The target is a DUF2384 domain-containing protein from Pseudoxanthomonas sp. GM95, and the sequence shown may be a single domain of it.

Target sequence: MNASLALLDTAIEQDILSVAGLLESSPQAVMDWYHAVPIRALGDETAAELVCQGRGSAVMAFLWAVIEIELETNW

The site is mostly helical, with neighbouring loops. It combines nonpolar side chains, including Leu22, Met60, Trp64 and Leu71, with acidic ones, including Asp15, Glu68, Glu70 and Glu72. The binder is a 90-residue minibinder that meets this surface with three helices.

Starting binder sequence: SEAIRRAAKAFVGVLLLLHILKLHREGINPKTREEKYAFMEKALDFVEEEVRKLLKENPEIPEEAREEILAIIAHWKRRLRELKEAAKAQ

Computed backbone of the complex, before any changes:
Amino acid sequence: MNASLALLDTAIEQDILSVAGLLESSPQAVMDWYHAVPIRALGDETAAELVCQGRGSAVMAFLWAVIEIELETNW
Amino acid sequence: SEAIRRAAKAFVGVLLLLHILKLHREGINPKTREEKYAFMEKALDFVEEEVRKLLKENPEIPEEAREEILAIIAHWKRRLRELKEAAKAQ
């Protein structure tokens, strides 16, 4: 078993949960989303499923795109 | 140019994300919407400091790229201030 890869998976999970927490106030809702809500833009897979597939970076890019929309709103 | 603006936005975005993650790992966990915008504003202040140092150390960077990078930072700082104030009023 490659313990270094398991630690990297844990690190990306925590990073994703941290960033998702910026968008959603409830830690419970973040966890529910992470494990149960399919991401339509990423093939209707959950964040947890995508991380298990080594696609955690795609999940992070998705969350950042959502944040960026708020930052780019013109006045 | 549009390509330069897009690249500058990606550059600033990556730096901001990295500082957000760094602050979270240091134990800073904002809870309210106002605190979350203030937290991102703080992270962007670190990004601005780092960027200004990089631009000073790398004079070969074209003026258009320098202008686009700094304009994005200024715009996002203004936007975060506005979002923070709006959240405070709610």

All structures and outcomes here come from computation, with no affinity measured. Each step makes substitutions in the incumbent, the best binder so far, and is judged against it.

## Step 1: N29F/H75R

What happens when binder loop residue Asn29 becomes phenylalanine and His75, in helix 3, becomes arginine?

Prediction: The variant is predicted to bind better and becomes the incumbent. His75 hydrogen-bonds to the backbone of target Leu71, whereas Arg75 forms a salt bridge with target Glu72. Phe29 grazes target Ser18, where asparagine has no steady partner. Meanwhile, binder Lys9 lets go of target Glu72, and binder Met40 of target Leu22. A positive charge plausibly suits this acidic edge, but neither substitution can be credited alone.

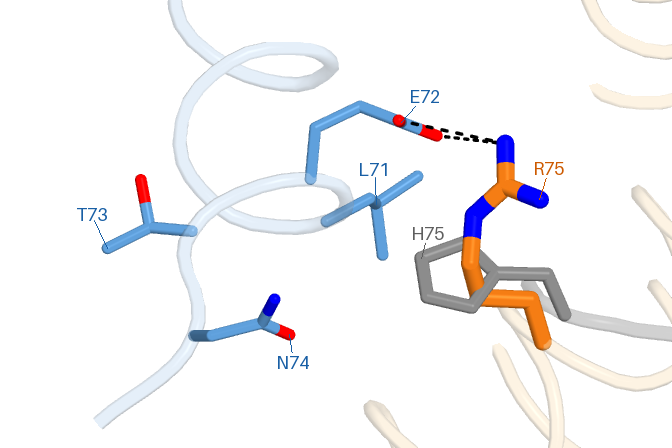
H75R beside target Leu71, Glu72, Thr73 and Asn74, with the old side chain gray, the new one orange and target residues blue. Only one of the repeated predictions is pictured each time, with dashes for its possible hydrogen bonds; the text goes by what most predictions agree on, which may be fewer bonds.

## Step 2: P30I

How does the binder fare with isoleucine in place of loop residue Pro30?

Prediction: The result is a large predicted loss. Both side chains only brush target Leu22. Binder Lys9 regains its salt bridge with target Glu72, while binder Leu83 loses contact with target Glu70. These shifts hardly explain so large a drop. Proline restricts the backbone, so it may help hold the loop in shape.

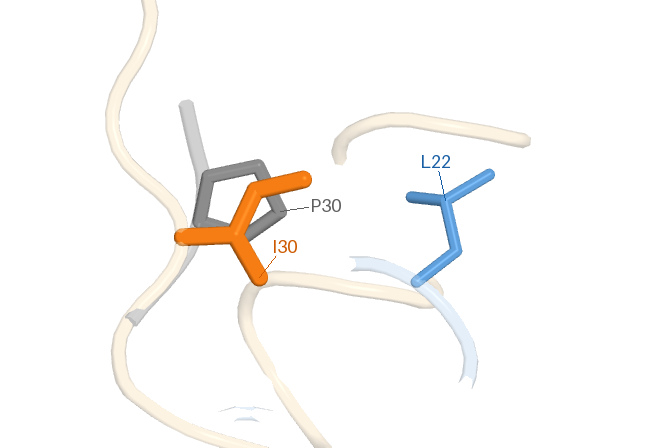
P30I next to target Leu22.

## Step 3: K36R

What follows from exchanging the binder's Lys36, in helix 2, for arginine?

Prediction: This variant is predicted to bind worse. Either residue rests against target Leu22, but binder Arg79 loses its contact with target Trp75. Since the charge is preserved, shape may matter here: arginine's broad, flat tip could fit less well than lysine's compact amine.

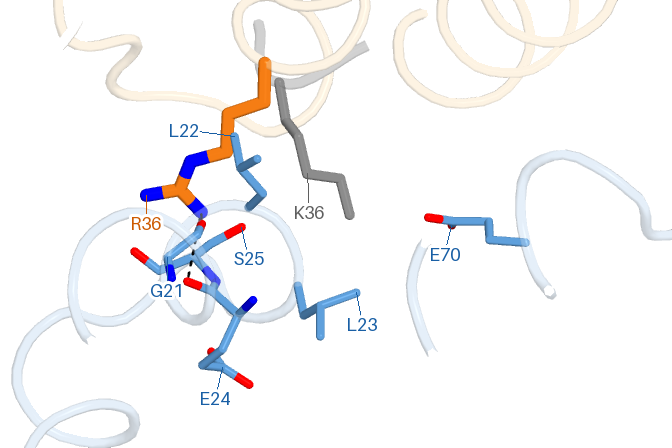
K36R among target Gly21, Leu22, Leu23, Glu24, Ser25 and Glu70.

## Step 4: F29L/K36E

What if binder loop residue Phe29 becomes leucine and Lys36 becomes glutamate?

Prediction: Predicted binding is far worse, and the binder cannot be placed reliably on the target. In the incumbent, Phe29 lightly touches target Ser18 and Lys36 lies against target Leu22. A negative charge near target Glu24 and Glu70 could be repelled, though the leucine may also contribute.

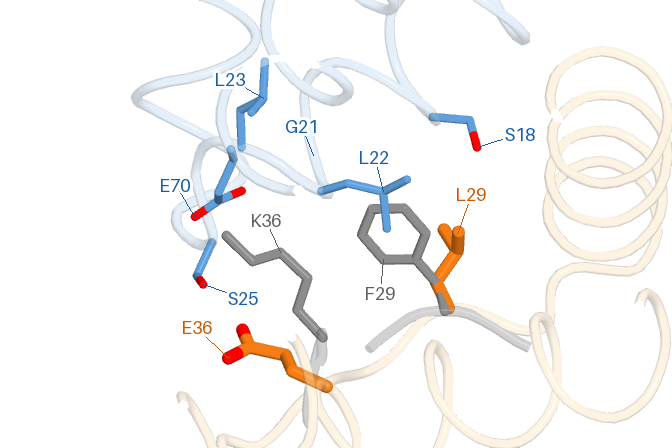
F29L/K36E laid onto the incumbent's pose, near target Ser18, Gly21, Leu22, Leu23, Ser25 and Glu70.

## Step 5: F39Y/R79H

What comes of tyrosine at binder Phe39, in helix 2, together with histidine at Arg79, in helix 3?

Prediction: A large predicted loss follows, with no dependable model of the complex. In the incumbent, Phe39 sits against target Leu22. Arg79 hydrogen-bonds to the backbone of target Glu70 and Thr73 and lies along target Leu71 and Trp75. Histidine probably lacks the reach for this, while tyrosine brings a hydroxyl to a nonpolar contact. Either could be responsible.

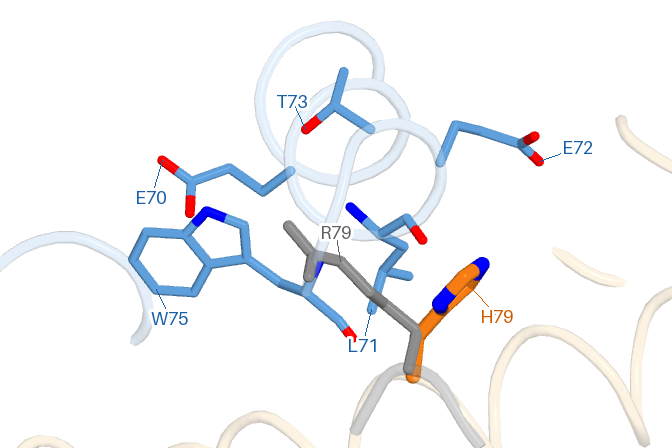
R79H beside target Glu70, Leu71, Glu72, Thr73 and Trp75.

## Step 6: G13A

What is the effect of adding a methyl group to binder Gly13, in helix 1?

Prediction: The alanine variant is predicted to bind far worse. Glycine only skims target Trp64, while alanine presses against it. Alanine usually stabilizes a helix, so a likely explanation is crowding: the methyl may keep the helix from settling close to the tryptophan ring. An added contact need not be a favorable one.

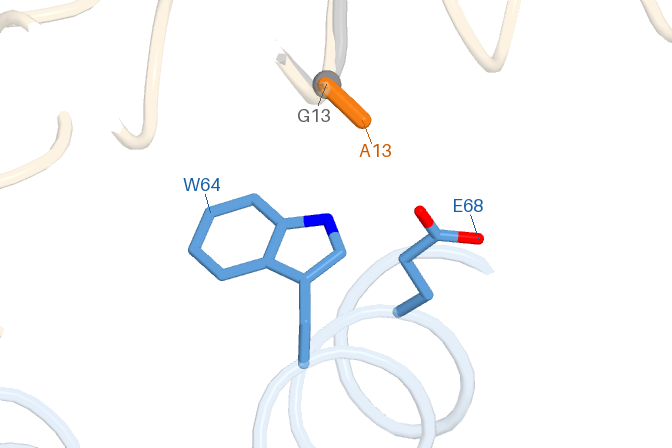
G13A facing target Trp64 and Glu68.

## Step 7: L16F/R33N

How do phenylalanine at binder Leu16, in helix 1, and asparagine at Arg33, in helix 2, change things?

Prediction: The pair gives a predicted loss. Phe16 keeps leucine's contact with target Trp64 and extends to target Leu71. Asn33 gives up arginine's slight contacts with target Leu23 and Glu70. Elsewhere, binder Tyr37 no longer rests on target Glu70, nor binder Arg79 on target Trp75. The rigid ring may disturb nearby packing, but its effect is not separated from that of the lost charge.

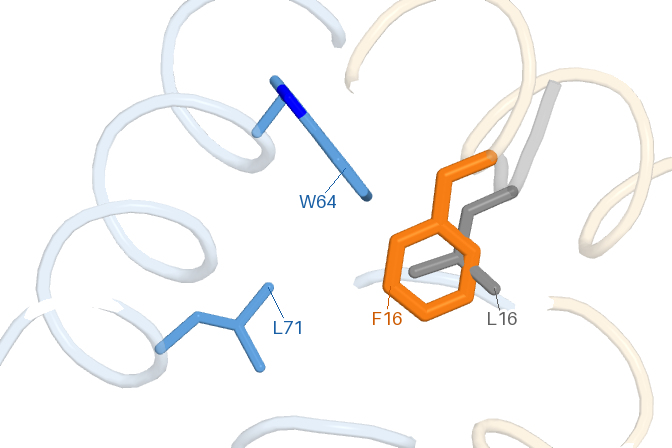
L16F with target Trp64 and Leu71.

## Step 8: I20T/A86S

What happens with threonine for binder Ile20, in helix 1, and serine for Ala86, in helix 3?

Prediction: They bring a large predicted loss. Ile20 nestles against target Leu22 and Trp64, which the smaller, more polar threonine scarcely reaches. Position 86 has no steady target contact before or after. Weakened nonpolar packing at position 20 is the likelier cause, although serine could also destabilize helix 3.

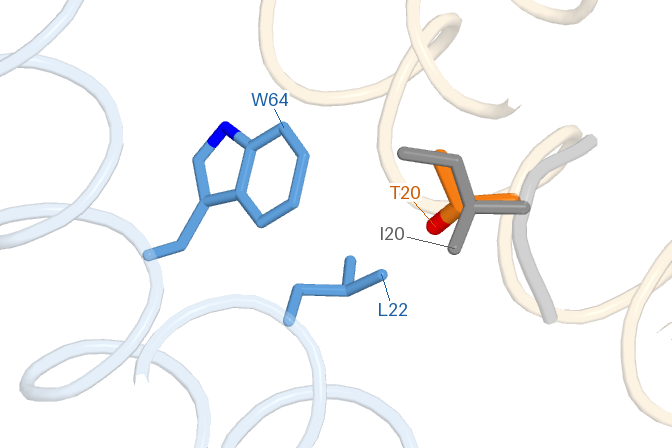
I20T with target Leu22 and Trp64.

## Step 9: L17Y

How does tyrosine compare with the binder's Leu17, in helix 1?

Prediction: It is predicted to bind far worse. Both residues contact target Met60 and Trp64, and binder Arg79 loses its contact with target Trp75. The contacts alone do not account for the size of the drop. Tyrosine's bulk or its hydroxyl may fit this nonpolar patch poorly.

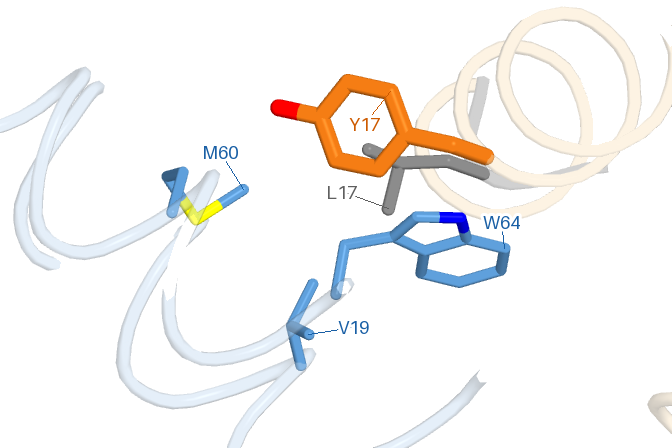
L17Y near target Val19, Met60 and Trp64.

## Step 10: F29W/R79H

What if tryptophan replaces binder loop residue Phe29 while histidine replaces Arg79?

Prediction: The outcome is a large predicted loss, and the binder's position becomes uncertain. At stake are Phe29's light touch on target Ser18 and Arg79's network with target Glu70, Leu71, Thr73 and Trp75. Step 5 shares both R79H and this outcome, which points toward the arginine, although neither step tests it alone.

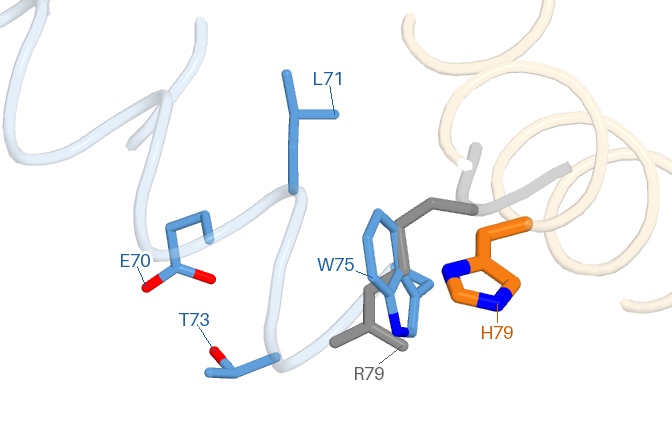
R79H with target Glu70, Leu71, Thr73 and Trp75.

## Step 11: H24F

What does phenylalanine do in place of binder His24, in helix 1?

Prediction: It gives a predicted gain, and this variant becomes the incumbent. Histidine contacts target Ser18, while phenylalanine also covers target Val19 and Leu22. The substitution is made alone, so the gain belongs to it. A nonpolar ring probably suits these aliphatic side chains better than a polar imidazole does.

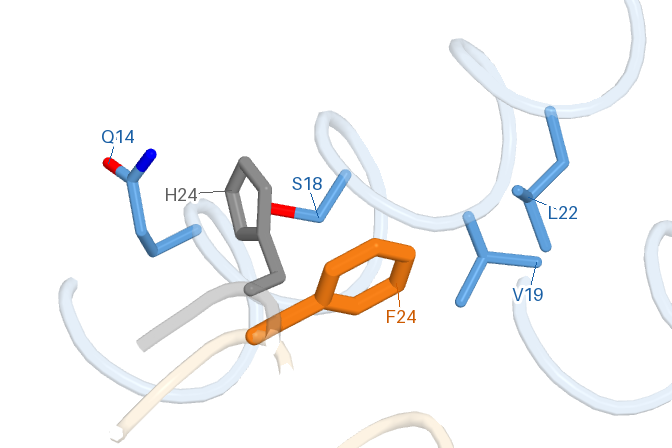
H24F near target Gln14, Ser18, Val19 and Leu22.

## Step 12: V14D/L16M

What results when binder Val14 becomes aspartate and Leu16 becomes methionine, both in helix 1?

Prediction: The variant is predicted to bind better, and both substitutions pass into the new incumbent. Position 14 has no steady target contact either way, and Met16, like leucine, lies against target Trp64. Binder Lys9 gains salt bridges with target Glu68 and Glu72. Binder Trp76 shifts from target Glu68 to Trp64, while binder Leu17 and Ile20 lose contact with that ring. Methionine's flexibility may allow this resettling, but the aspartate could contribute indirectly.

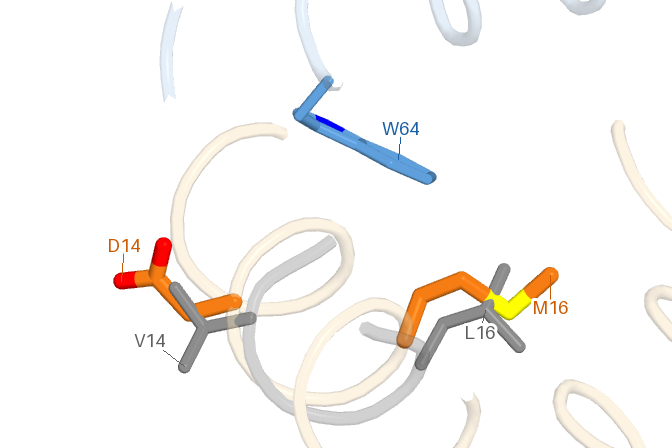
V14D/L16M with target Trp64.

## Step 13: M16L/I20F

What if binder Met16 returns to leucine while Ile20 becomes phenylalanine?

Prediction: Predicted binding is about the same, so the incumbent stays. Leu16 keeps the contact with target Trp64. Phe20 retains isoleucine's contact with target Leu22 and adds Trp64, and binder Arg33 gains a salt bridge with target Glu70. Together with step 8, this suggests that position 20 accepts more nonpolar bulk more readily than less, though the paired substitutions could be offsetting each other.

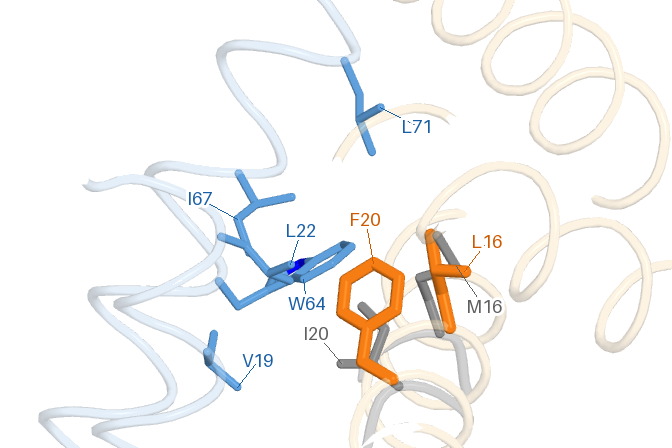
M16L/I20F among target Val19, Leu22, Trp64, Ile67 and Leu71.

## Step 14: M16T/K36Y

How does the binder fare with threonine at Met16 and tyrosine at Lys36?

Prediction: It is predicted to bind far worse, and no trustworthy pose emerges. In the incumbent, Met16 meets target Trp64, while Lys36 lies against target Leu22 and hydrogen-bonds to the backbone of target Gly21 and Glu24. Threonine may be too short for the first role, and tyrosine is unlikely to mimic lysine's amine in the second. Their effects cannot be separated.

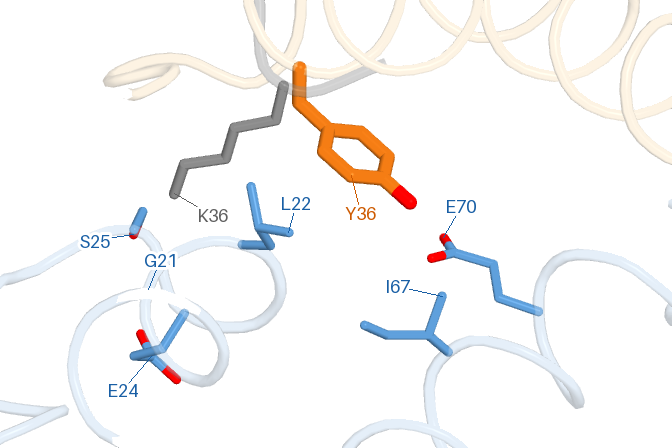
K36Y laid onto the incumbent's pose, near target Gly21, Leu22, Glu24, Ser25, Ile67 and Glu70.

## Step 15: R33Q

What happens when binder Arg33, in helix 2, becomes glutamine?

Prediction: Predicted binding is essentially unchanged, and the incumbent is kept. Arginine's faint contact with target Glu70 disappears. Binder Lys36 moves its backbone hydrogen bonding from target Gly21 and Glu24 to Leu22. Binder Leu21 gains contact with target Met60, and binder Pro30 with target Leu22. The charge at position 33 appears dispensable here, hinting that Phe16 contributes to the loss in step 7.

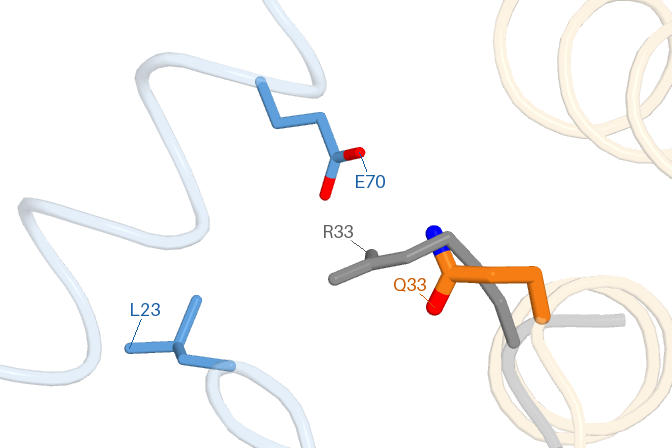
R33Q near target Leu23 and Glu70.

## Step 16: K9E/K36L

What follows when binder Lys9, in helix 1, becomes glutamate and Lys36 becomes leucine?

Prediction: The predicted loss is large, and the complex cannot be modelled with confidence. Lys9 forms salt bridges with target Glu68 and Glu72, which glutamate would be expected to repel. Leucine might still reach target Leu22, but its side chain cannot make lysine's hydrogen bonds to the target backbone. Either substitution, or both, could explain the result.

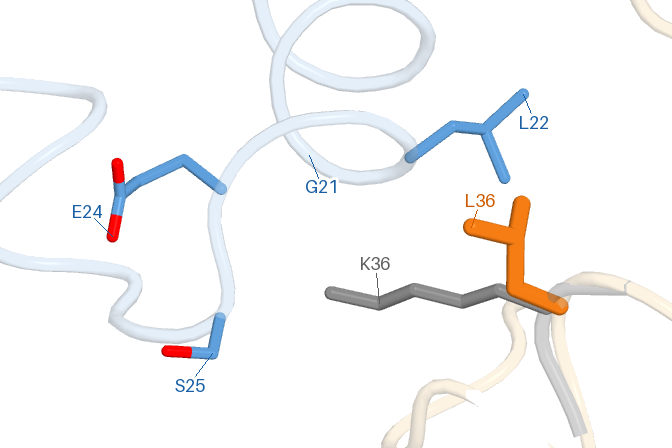
K36L laid onto the incumbent's pose, near target Gly21, Leu22, Glu24 and Ser25.

## Step 17: L21I/R75H

What if binder Leu21, in helix 1, becomes isoleucine and Arg75 returns to histidine?

Prediction: There is little change in predicted binding, and the incumbent remains. Ile21 keeps leucine's contact with target Asp15 and adds Met60. His75 touches and hydrogen-bonds to target Glu72, replacing the salt bridge. Binder Leu17 gains target Val19 and Trp64, and binder Lys36 gains target Trp75 but loses its bond to target Gly21. Binder Lys9 loses its salt bridge with target Glu72, and binder Ile20 its contact with target Leu22. These trades may roughly cancel.

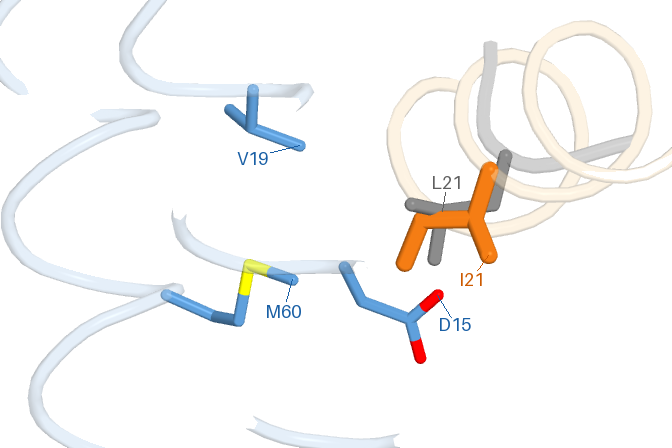
L21I near target Asp15, Val19 and Met60.

## The final design

The best design overall is the incumbent from step 12, carrying V14D/L16M/H24F/N29F/H75R. Its interface is modelled with confidence, and it is predicted to bind far better than the starting design.

Final binder sequence: SEAIRRAAKAFVGDLMLLHILKLFREGIFPKTREEKYAFMEKALDFVEEEVRKLLKENPEIPEEAREEILAIIARWKRRLRELKEAAKAQ

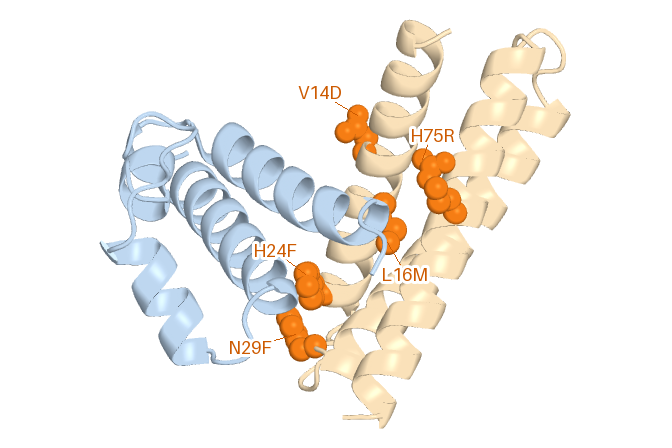
The final complex, with the target pale blue, the binder pale orange and side chains that differ from the start as orange spheres.

## What this target wants

The predictions favor well-fitted nonpolar side chains at the center. Target Leu22 is covered by binder Ile20, Phe24, Phe39 and Met40, with Phe24 the clearest single improvement. Target Trp64 takes methionine or leucine at binder position 16, alongside binder Trp76, and seems to need the room left by binder Gly13. Binder Leu17 meets target Met60, and binder Trp76 and Leu80 meet target Leu71.

Around this center, they favor positive charges and hydrogen-bond donors. Binder Lys9 pairs with target Glu68 and Glu72, binder Arg25 with target Asp15, and binder Arg75 with target Glu72, although histidine may also serve at position 75. Binder Lys36 and Arg79 reach the target backbone, and every variant replacing either is predicted to bind worse.

On single-substitution evidence, the predictions disfavor alanine at binder position 13, tyrosine at 17, isoleucine for Pro30 and arginine at 36. Paired substitutions also caution against a small polar residue at 16 or 20, histidine at 79 and negative charge at 9 or 36.